A phenylalanine, set on a strand between a serine and a proline, marked one side of the site on this target, a putative gamma-glutamylcyclotransferase from a Hydrogenedentes bacterium. The binder was a nanobody. All structures and effects described here came from computation, and none from experiment.

Target sequence: MNHLVFAYGTLLISGVQEAVLGRAIPGRPDRLRGYRKTTLQDGTDSFPNLAPEADGRVDGRVIEVTQDELNRIDMYEGDLYARHRVTLESGTEAWVYYS

Starting nanobody: EVQLLESGGGLVQAGDSLRLSCAASGRTFSIFLVGWFRQAPGKEREFVAAIILPKNFPYYADSVKGRFTISRDNAKNTVYLQMNSLKPEDTAIYYCAANDVDDIDESSDESSMDYWGQGTQVTVSS

In silico complex, binder last:
């Protein structure tokens, strides 16, 4: 069973994809409405994040991954993020990671 | 503003090790990616290694995997490149570079860095 993931942060980076997934997945452009990009602060460090915002939009890319690859993304995104189900502007349902 | 200062370069012989340092100063709290790049004379600059902060998640170019290790000293805002089993083809100017979390988009990658250091020379003689 394959899954769709909407990447808006470090998962957009092909080197990160190769390190996490073992392959680069270019995906296709899409947009998430109802959110805007924010910065999550954790001590002295900053992370890409999302916050709900009625008129907000976030550009990103949808990548198709296997269950094993989704598990690797879960491990990579780690303690600060949770996986959420969203419907993208295209009508595509996908996973997205934010706090 | 972020300033990056490389150090640790030098002249060594094939098989030797060197450790490069990249000290970051300024508004460093928004930096999520620090990378090392290198440029040999007459060649284009190429990616060597990067570390995703704060996870300290490393990734490498194929040509250096198993020989080079990137790491971070959290207390000093310093990223290191440990270079083992050096070869003459590793001879280059090594640059530290960094990306800001506020500039991430779908075109962000190791070839599109926000900040660059001035470089440090590594020369490996046979």

Residues are numbered sequentially along each chain, without an antibody scheme. That phenylalanine, the target's F47, lay against the binder's P54 in CDR2 and V101 in CDR3. The binder's F32, I52, K55, F57 and Y59 rested on helical parts of the target, including T10, V16 and Y76, while framework R72 formed a salt bridge with the target's D45. Each round was compared with the baseline, the best design up to that point.

## Round 1: D105T

After D105T, predicted affinity for the target was higher. In CDR3, the aspartate had only grazed the target's L12 and K37, and the threonine grazed L12 alone. The binder's V101 gained packing against the target's S46, so the benefit may have been indirect. T105 entered the baseline.

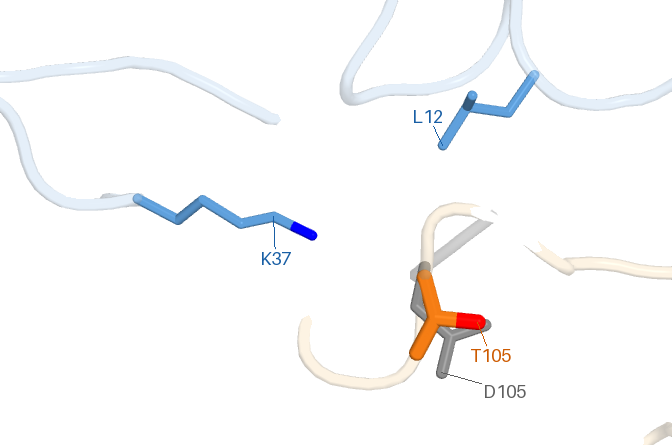
D105T near target L12 and K37, with the old side chain gray, the new one orange and target residues blue. The close-ups each come from a single predicted structure, whose polar contacts are dashed; the description keeps to bonds found in a majority of the models.

## Round 2: I52V

The I52V variant was predicted to be about as able to bind as the baseline. This CDR2 isoleucine lay against the target's T10 and V16. Valine, one carbon smaller, kept only T10, suggesting that a little trimming was tolerable. I52 stayed.

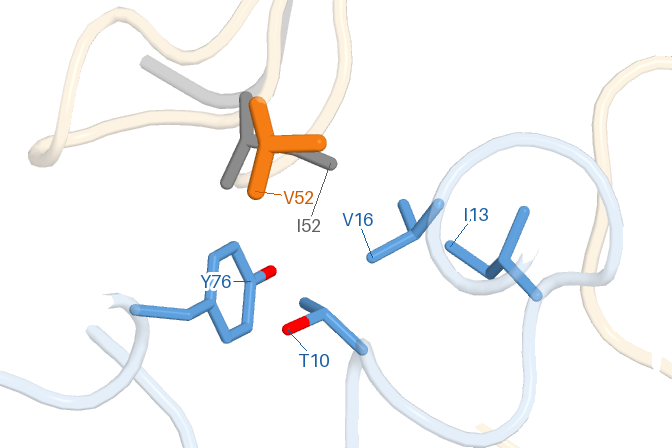
I52V with target T10, I13, V16 and Y76.

## Round 3: I52F

With I52F in place, modelled binding fell sharply. No reliable arrangement of the complex emerged, so there were no new contacts to inspect. Since isoleucine and valine both fitted, the rigid aromatic ring was probably too bulky for the space by the target's T10 and V16. The swap was dropped.

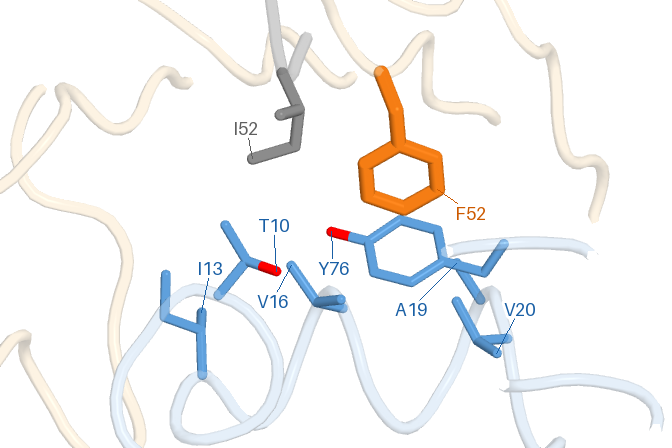
I52F among target T10, I13, V16, A19, V20 and Y76.

## Round 4: P54W

The P54W swap greatly boosted predicted affinity. Proline in CDR2 had touched the target's D45 and F47; tryptophan kept both and reached T10 and P48 as well. Its broad indole ring likely suited the aromatic and proline surfaces here, spanning from strand to helix as the small proline could not. The binder's D102 also gained a hydrogen bond to the target's T39. W54 was carried forward.

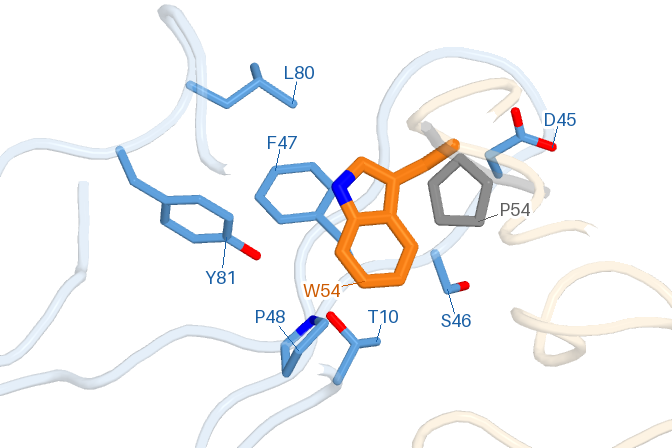
P54W with target residues including T10, D45, F47 and P48.

## Round 5: F29S+S30R+S108I

After F29S+S30R+S108I, computed affinity was higher. In CDR1, S29 added a hydrogen bond between its backbone and that of the target's S46, while R30 only brushed T39 and S46. In CDR3, I108 settled against the target's I13, a hydrophobic partner that serine had hardly reached.

Elsewhere, framework K76 gained a salt bridge to the target's D45, and the binder's I104 and E106 gained contacts with the target's I13 and S14, respectively. The hydrogen bond from the binder's D102 was lost. No single swap could be credited, and all three joined the baseline.

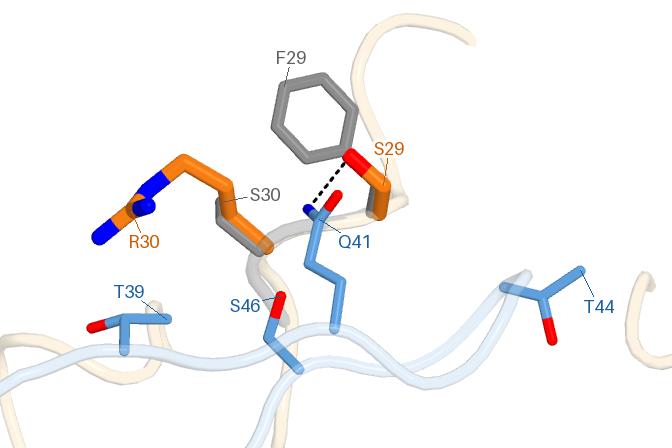
F29S and S30R beside target T39, Q41, T44 and S46.

## Round 6: K55G

The K55G variant was expected to be far less able to bind. The CDR2 lysine had rested on the target's Y76, hydrogen-bonded to the backbone of Y76 and E77, and formed a salt bridge with E77. With glycine, the binder could not be placed with confidence. Removing the whole side chain may have both cost those contacts and loosened the loop. K55 remained.

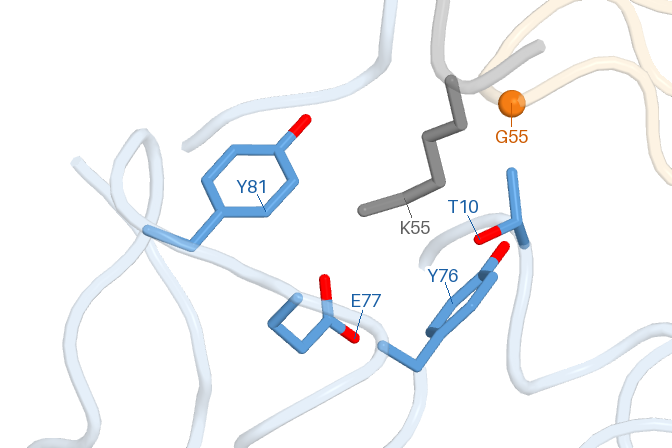
K55G with target T10, Y76, E77 and Y81.

## Round 7: T105F

With T105F in place, predicted binding stayed roughly level. Threonine and phenylalanine each merely skimmed the target's I13. The larger hydrophobic side chain apparently found no extra surface to cover from this spot in CDR3, and the baseline kept T105.

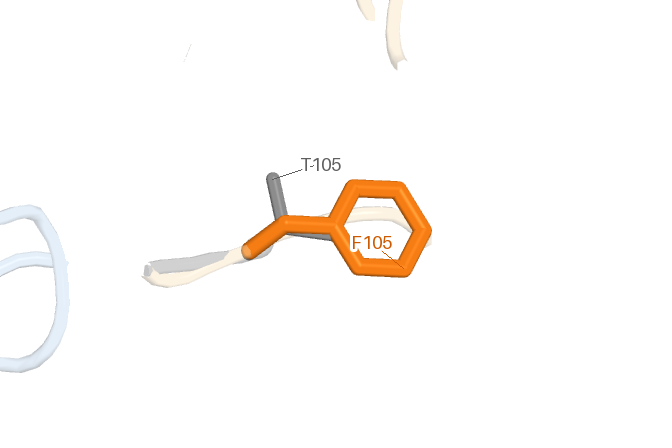
T105F, with no target residue near enough to be drawn.

## Round 8: R30N+I52F+E106V

The R30N+I52F+E106V combination severely compromised modelled affinity and yielded no trustworthy complex. Valine could not have kept the salt bridge between the binder's E106 and the target's R61, whereas R30 had little contact to lose. I52F had caused a similar collapse alone and may have been enough again, leaving the effects of the other two unresolved. None was kept.

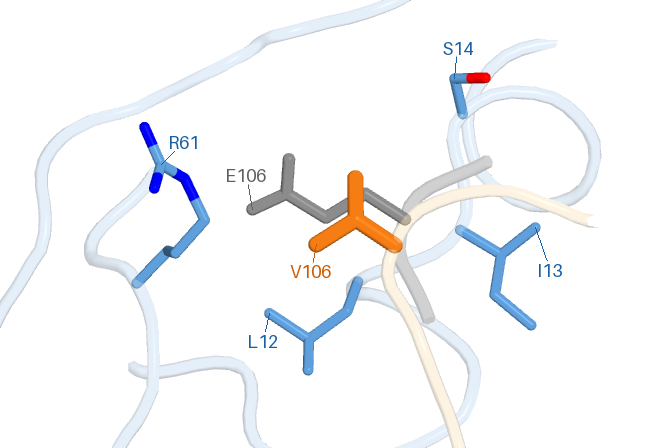
E106V beside target L12, I13, S14 and R61.

## Round 9: S29F+F32L+W54S

After S29F+F32L+W54S, predicted affinity was lower. W54 had covered the target's T10, D45, F47, P48 and Y81, of which serine retained only F47. In CDR1, L32 held the target's T10 but traded I13 for P48, and F29 lost the backbone pairing with the target's S46. Given round 4, losing the indole was a plausible cause, though the three swaps were not separated. The baseline stood.

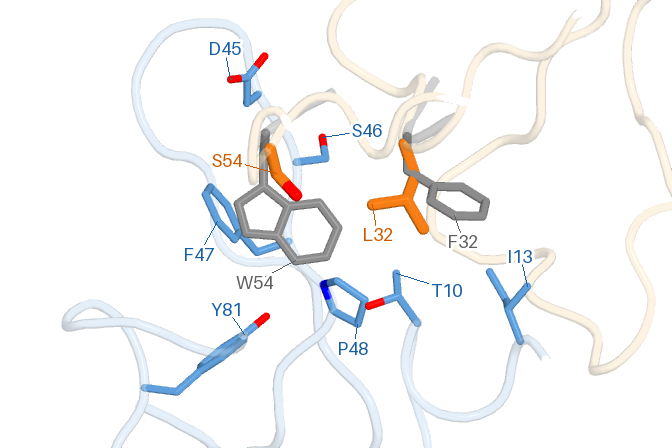
W54S and F32L with target residues including T10, I13, F47, P48 and Y81.

## Round 10: V101P

The V101P variant was predicted to leave the nanobody less able to bind. The CDR3 valine had nestled against T39, S46, F47 and P48 on the target's strands, whereas proline reached only T39. Proline is similar in size, but its side chain curls back onto the backbone and probably could not fill the same space. Contacts gained elsewhere did not compensate, and V101 was retained.

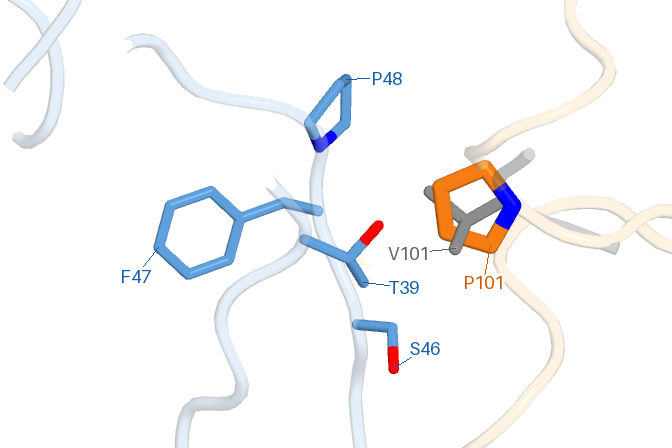
V101P facing target T39, S46, F47 and P48.

## Round 11: V101A+T105V+I108R

With V101A+T105V+I108R in place, computed binding fell. Alanine at 101, like proline, kept only the target's T39. V105 made no lasting contact, and R108 gave up packing on the target's I13 for glancing contact with S14 and G15. Thinner hydrophobic coverage by CDR3 was a likely reason, although the cost could not be assigned to one swap. All three were discarded.

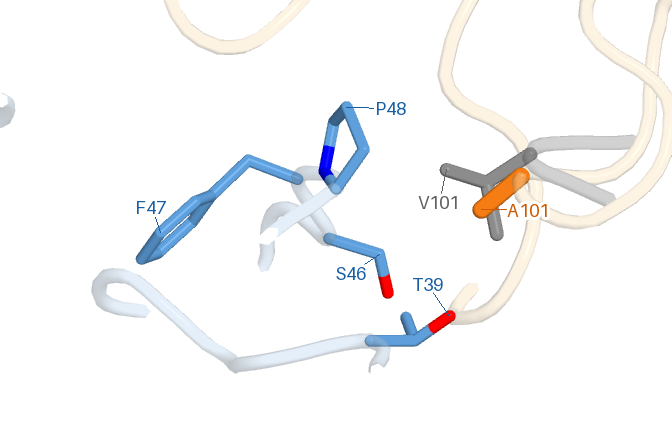
V101A facing target T39, S46, F47 and P48.

## Round 12: Y59Q

The Y59Q swap cut predicted affinity steeply. The CDR2 tyrosine had lain on the target's G15 and V16, while glutamine only brushed these and I13. Glycine leaves a helix's backbone exposed, offering a surface that suits a flat ring, and a flexible polar side chain was probably a poor substitute. The binder's I52 also lost its contact with the target's V16. Y59 stayed.

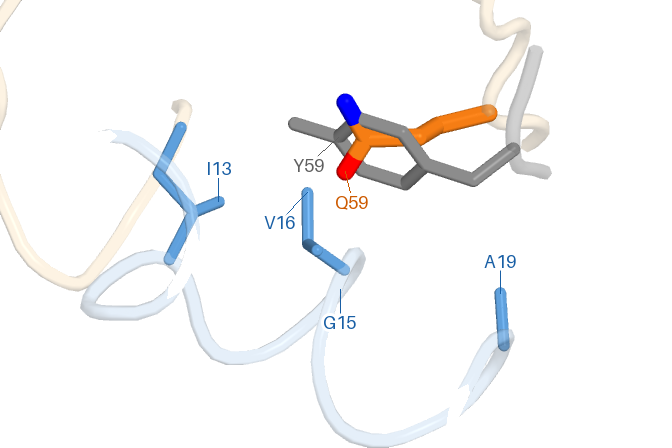
Y59Q with target I13, G15, V16 and A19.

## Round 13: F32P

After F32P, modelled affinity was lower. The CDR1 phenylalanine had packed against the target's T10 and I13; proline reached neither and only grazed S46. The binder's S29, V101 and I104 each lost a contact too, despite gains elsewhere, hinting that proline disturbed the surrounding fit as well as removing the aromatic ring. The baseline kept F32.

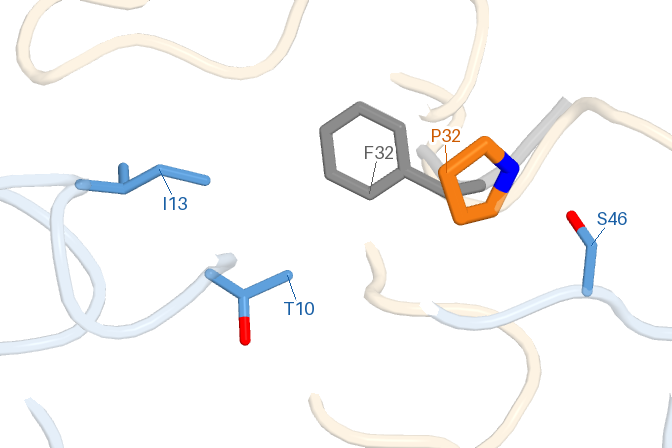
F32P near target T10, I13 and S46.

## Round 14: E106T

The E106T variant was expected to bind about as well as the baseline. Threonine lost the glutamate's salt bridge and packing with the target's R61 but preserved the backbone hydrogen bonds with S14. The charge pair therefore seemed dispensable, as salt bridges often are when water competes for both partners. With no clear gain, E106 remained in CDR3.

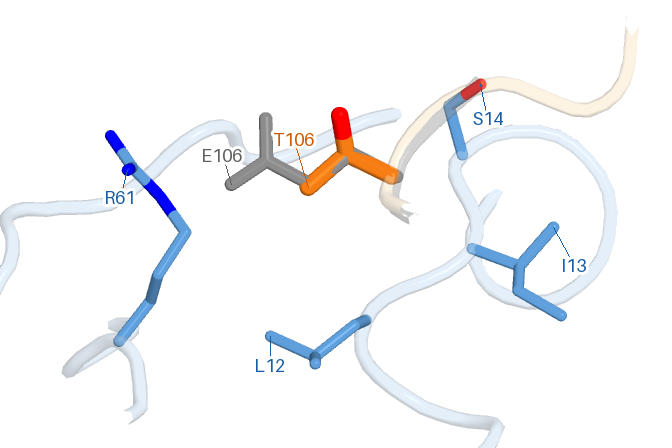
E106T beside target L12, I13, S14 and R61.

## Round 15: K55N

With K55N in place, predicted binding held about steady. Asparagine gave up the salt bridge to the target's E77 and the packing on Y76, but still hydrogen-bonded to the Y76 backbone. Set beside the glycine result, this suggested that a side chain able to donate that bond, or simply a less flexible backbone, mattered more than positive charge. The baseline was unchanged.

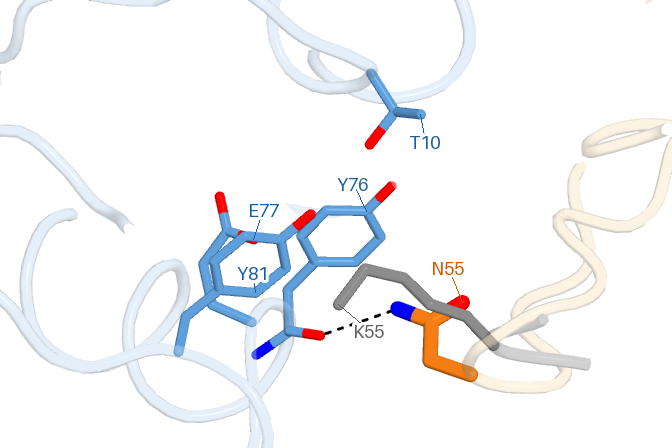
K55N with target T10, Y76, E77 and Y81.

## Round 16: S29R

The S29R swap largely spared computed affinity. Arginine lost the backbone-to-backbone pairing with the target's S46 but kept another backbone hydrogen bond to it. Because this CDR1 position engaged through its main chain, side chain size seemed to matter little. S29 was kept.

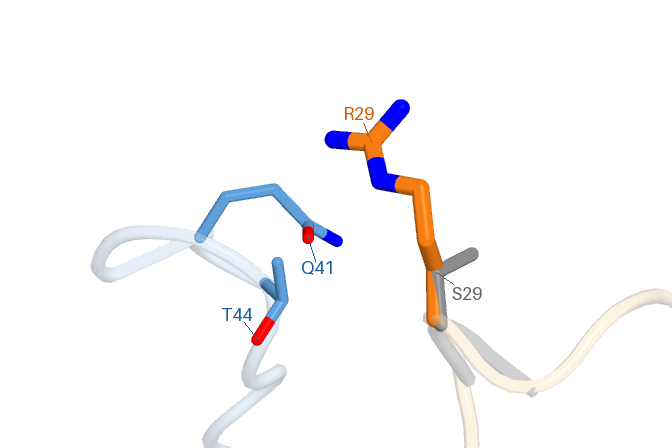
S29R near target Q41 and T44.

## The resulting design

The best design was the baseline from round 5, carrying F29S+S30R+P54W+D105T+S108I. It was predicted to bind far better than the starting nanobody, with a confidently modelled interface.

Final nanobody: EVQLLESGGGLVQAGDSLRLSCAASGRTSRIFLVGWFRQAPGKEREFVAAIILWKNFPYYADSVKGRFTISRDNAKNTVYLQMNSLKPEDTAIYYCAANDVDDITESIDESSMDYWGQGTQVTVSS

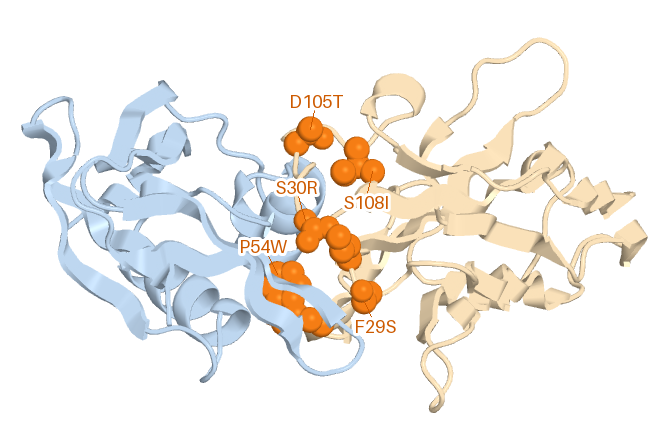
The whole final complex, with the target pale blue, the binder pale orange and side chains that differ from the start as orange spheres.

## What the target wanted

The predictions favored hydrophobic side chains sized to each part of the site. On the binder, that meant a broad aromatic at 54 spanning the target's T10, F47 and P48, a valine at 101 against the strands, and a tyrosine at 59 over the target's G15 and V16. Phenylalanine suited position 32, and a compact branched residue, isoleucine or valine, suited 52. The binder's F57, I104 and I108 extended the packing, and its R72 and K76 paired with the target's D45, but none of these was tested alone.

Among the polar contacts tested, the predictions appeared to favor hydrogen bonds involving the backbone over charge pairs: binder position 55 accepted lysine or asparagine, and 106 glutamate or threonine. Positions 29 and 105 tolerated much larger side chains without gain. The changes to avoid, by these predictions, were phenylalanine at 52, glycine at 55, glutamine at 59, proline at 32 or 101, and probably any marked shrinking of the side chains at 54 and 101.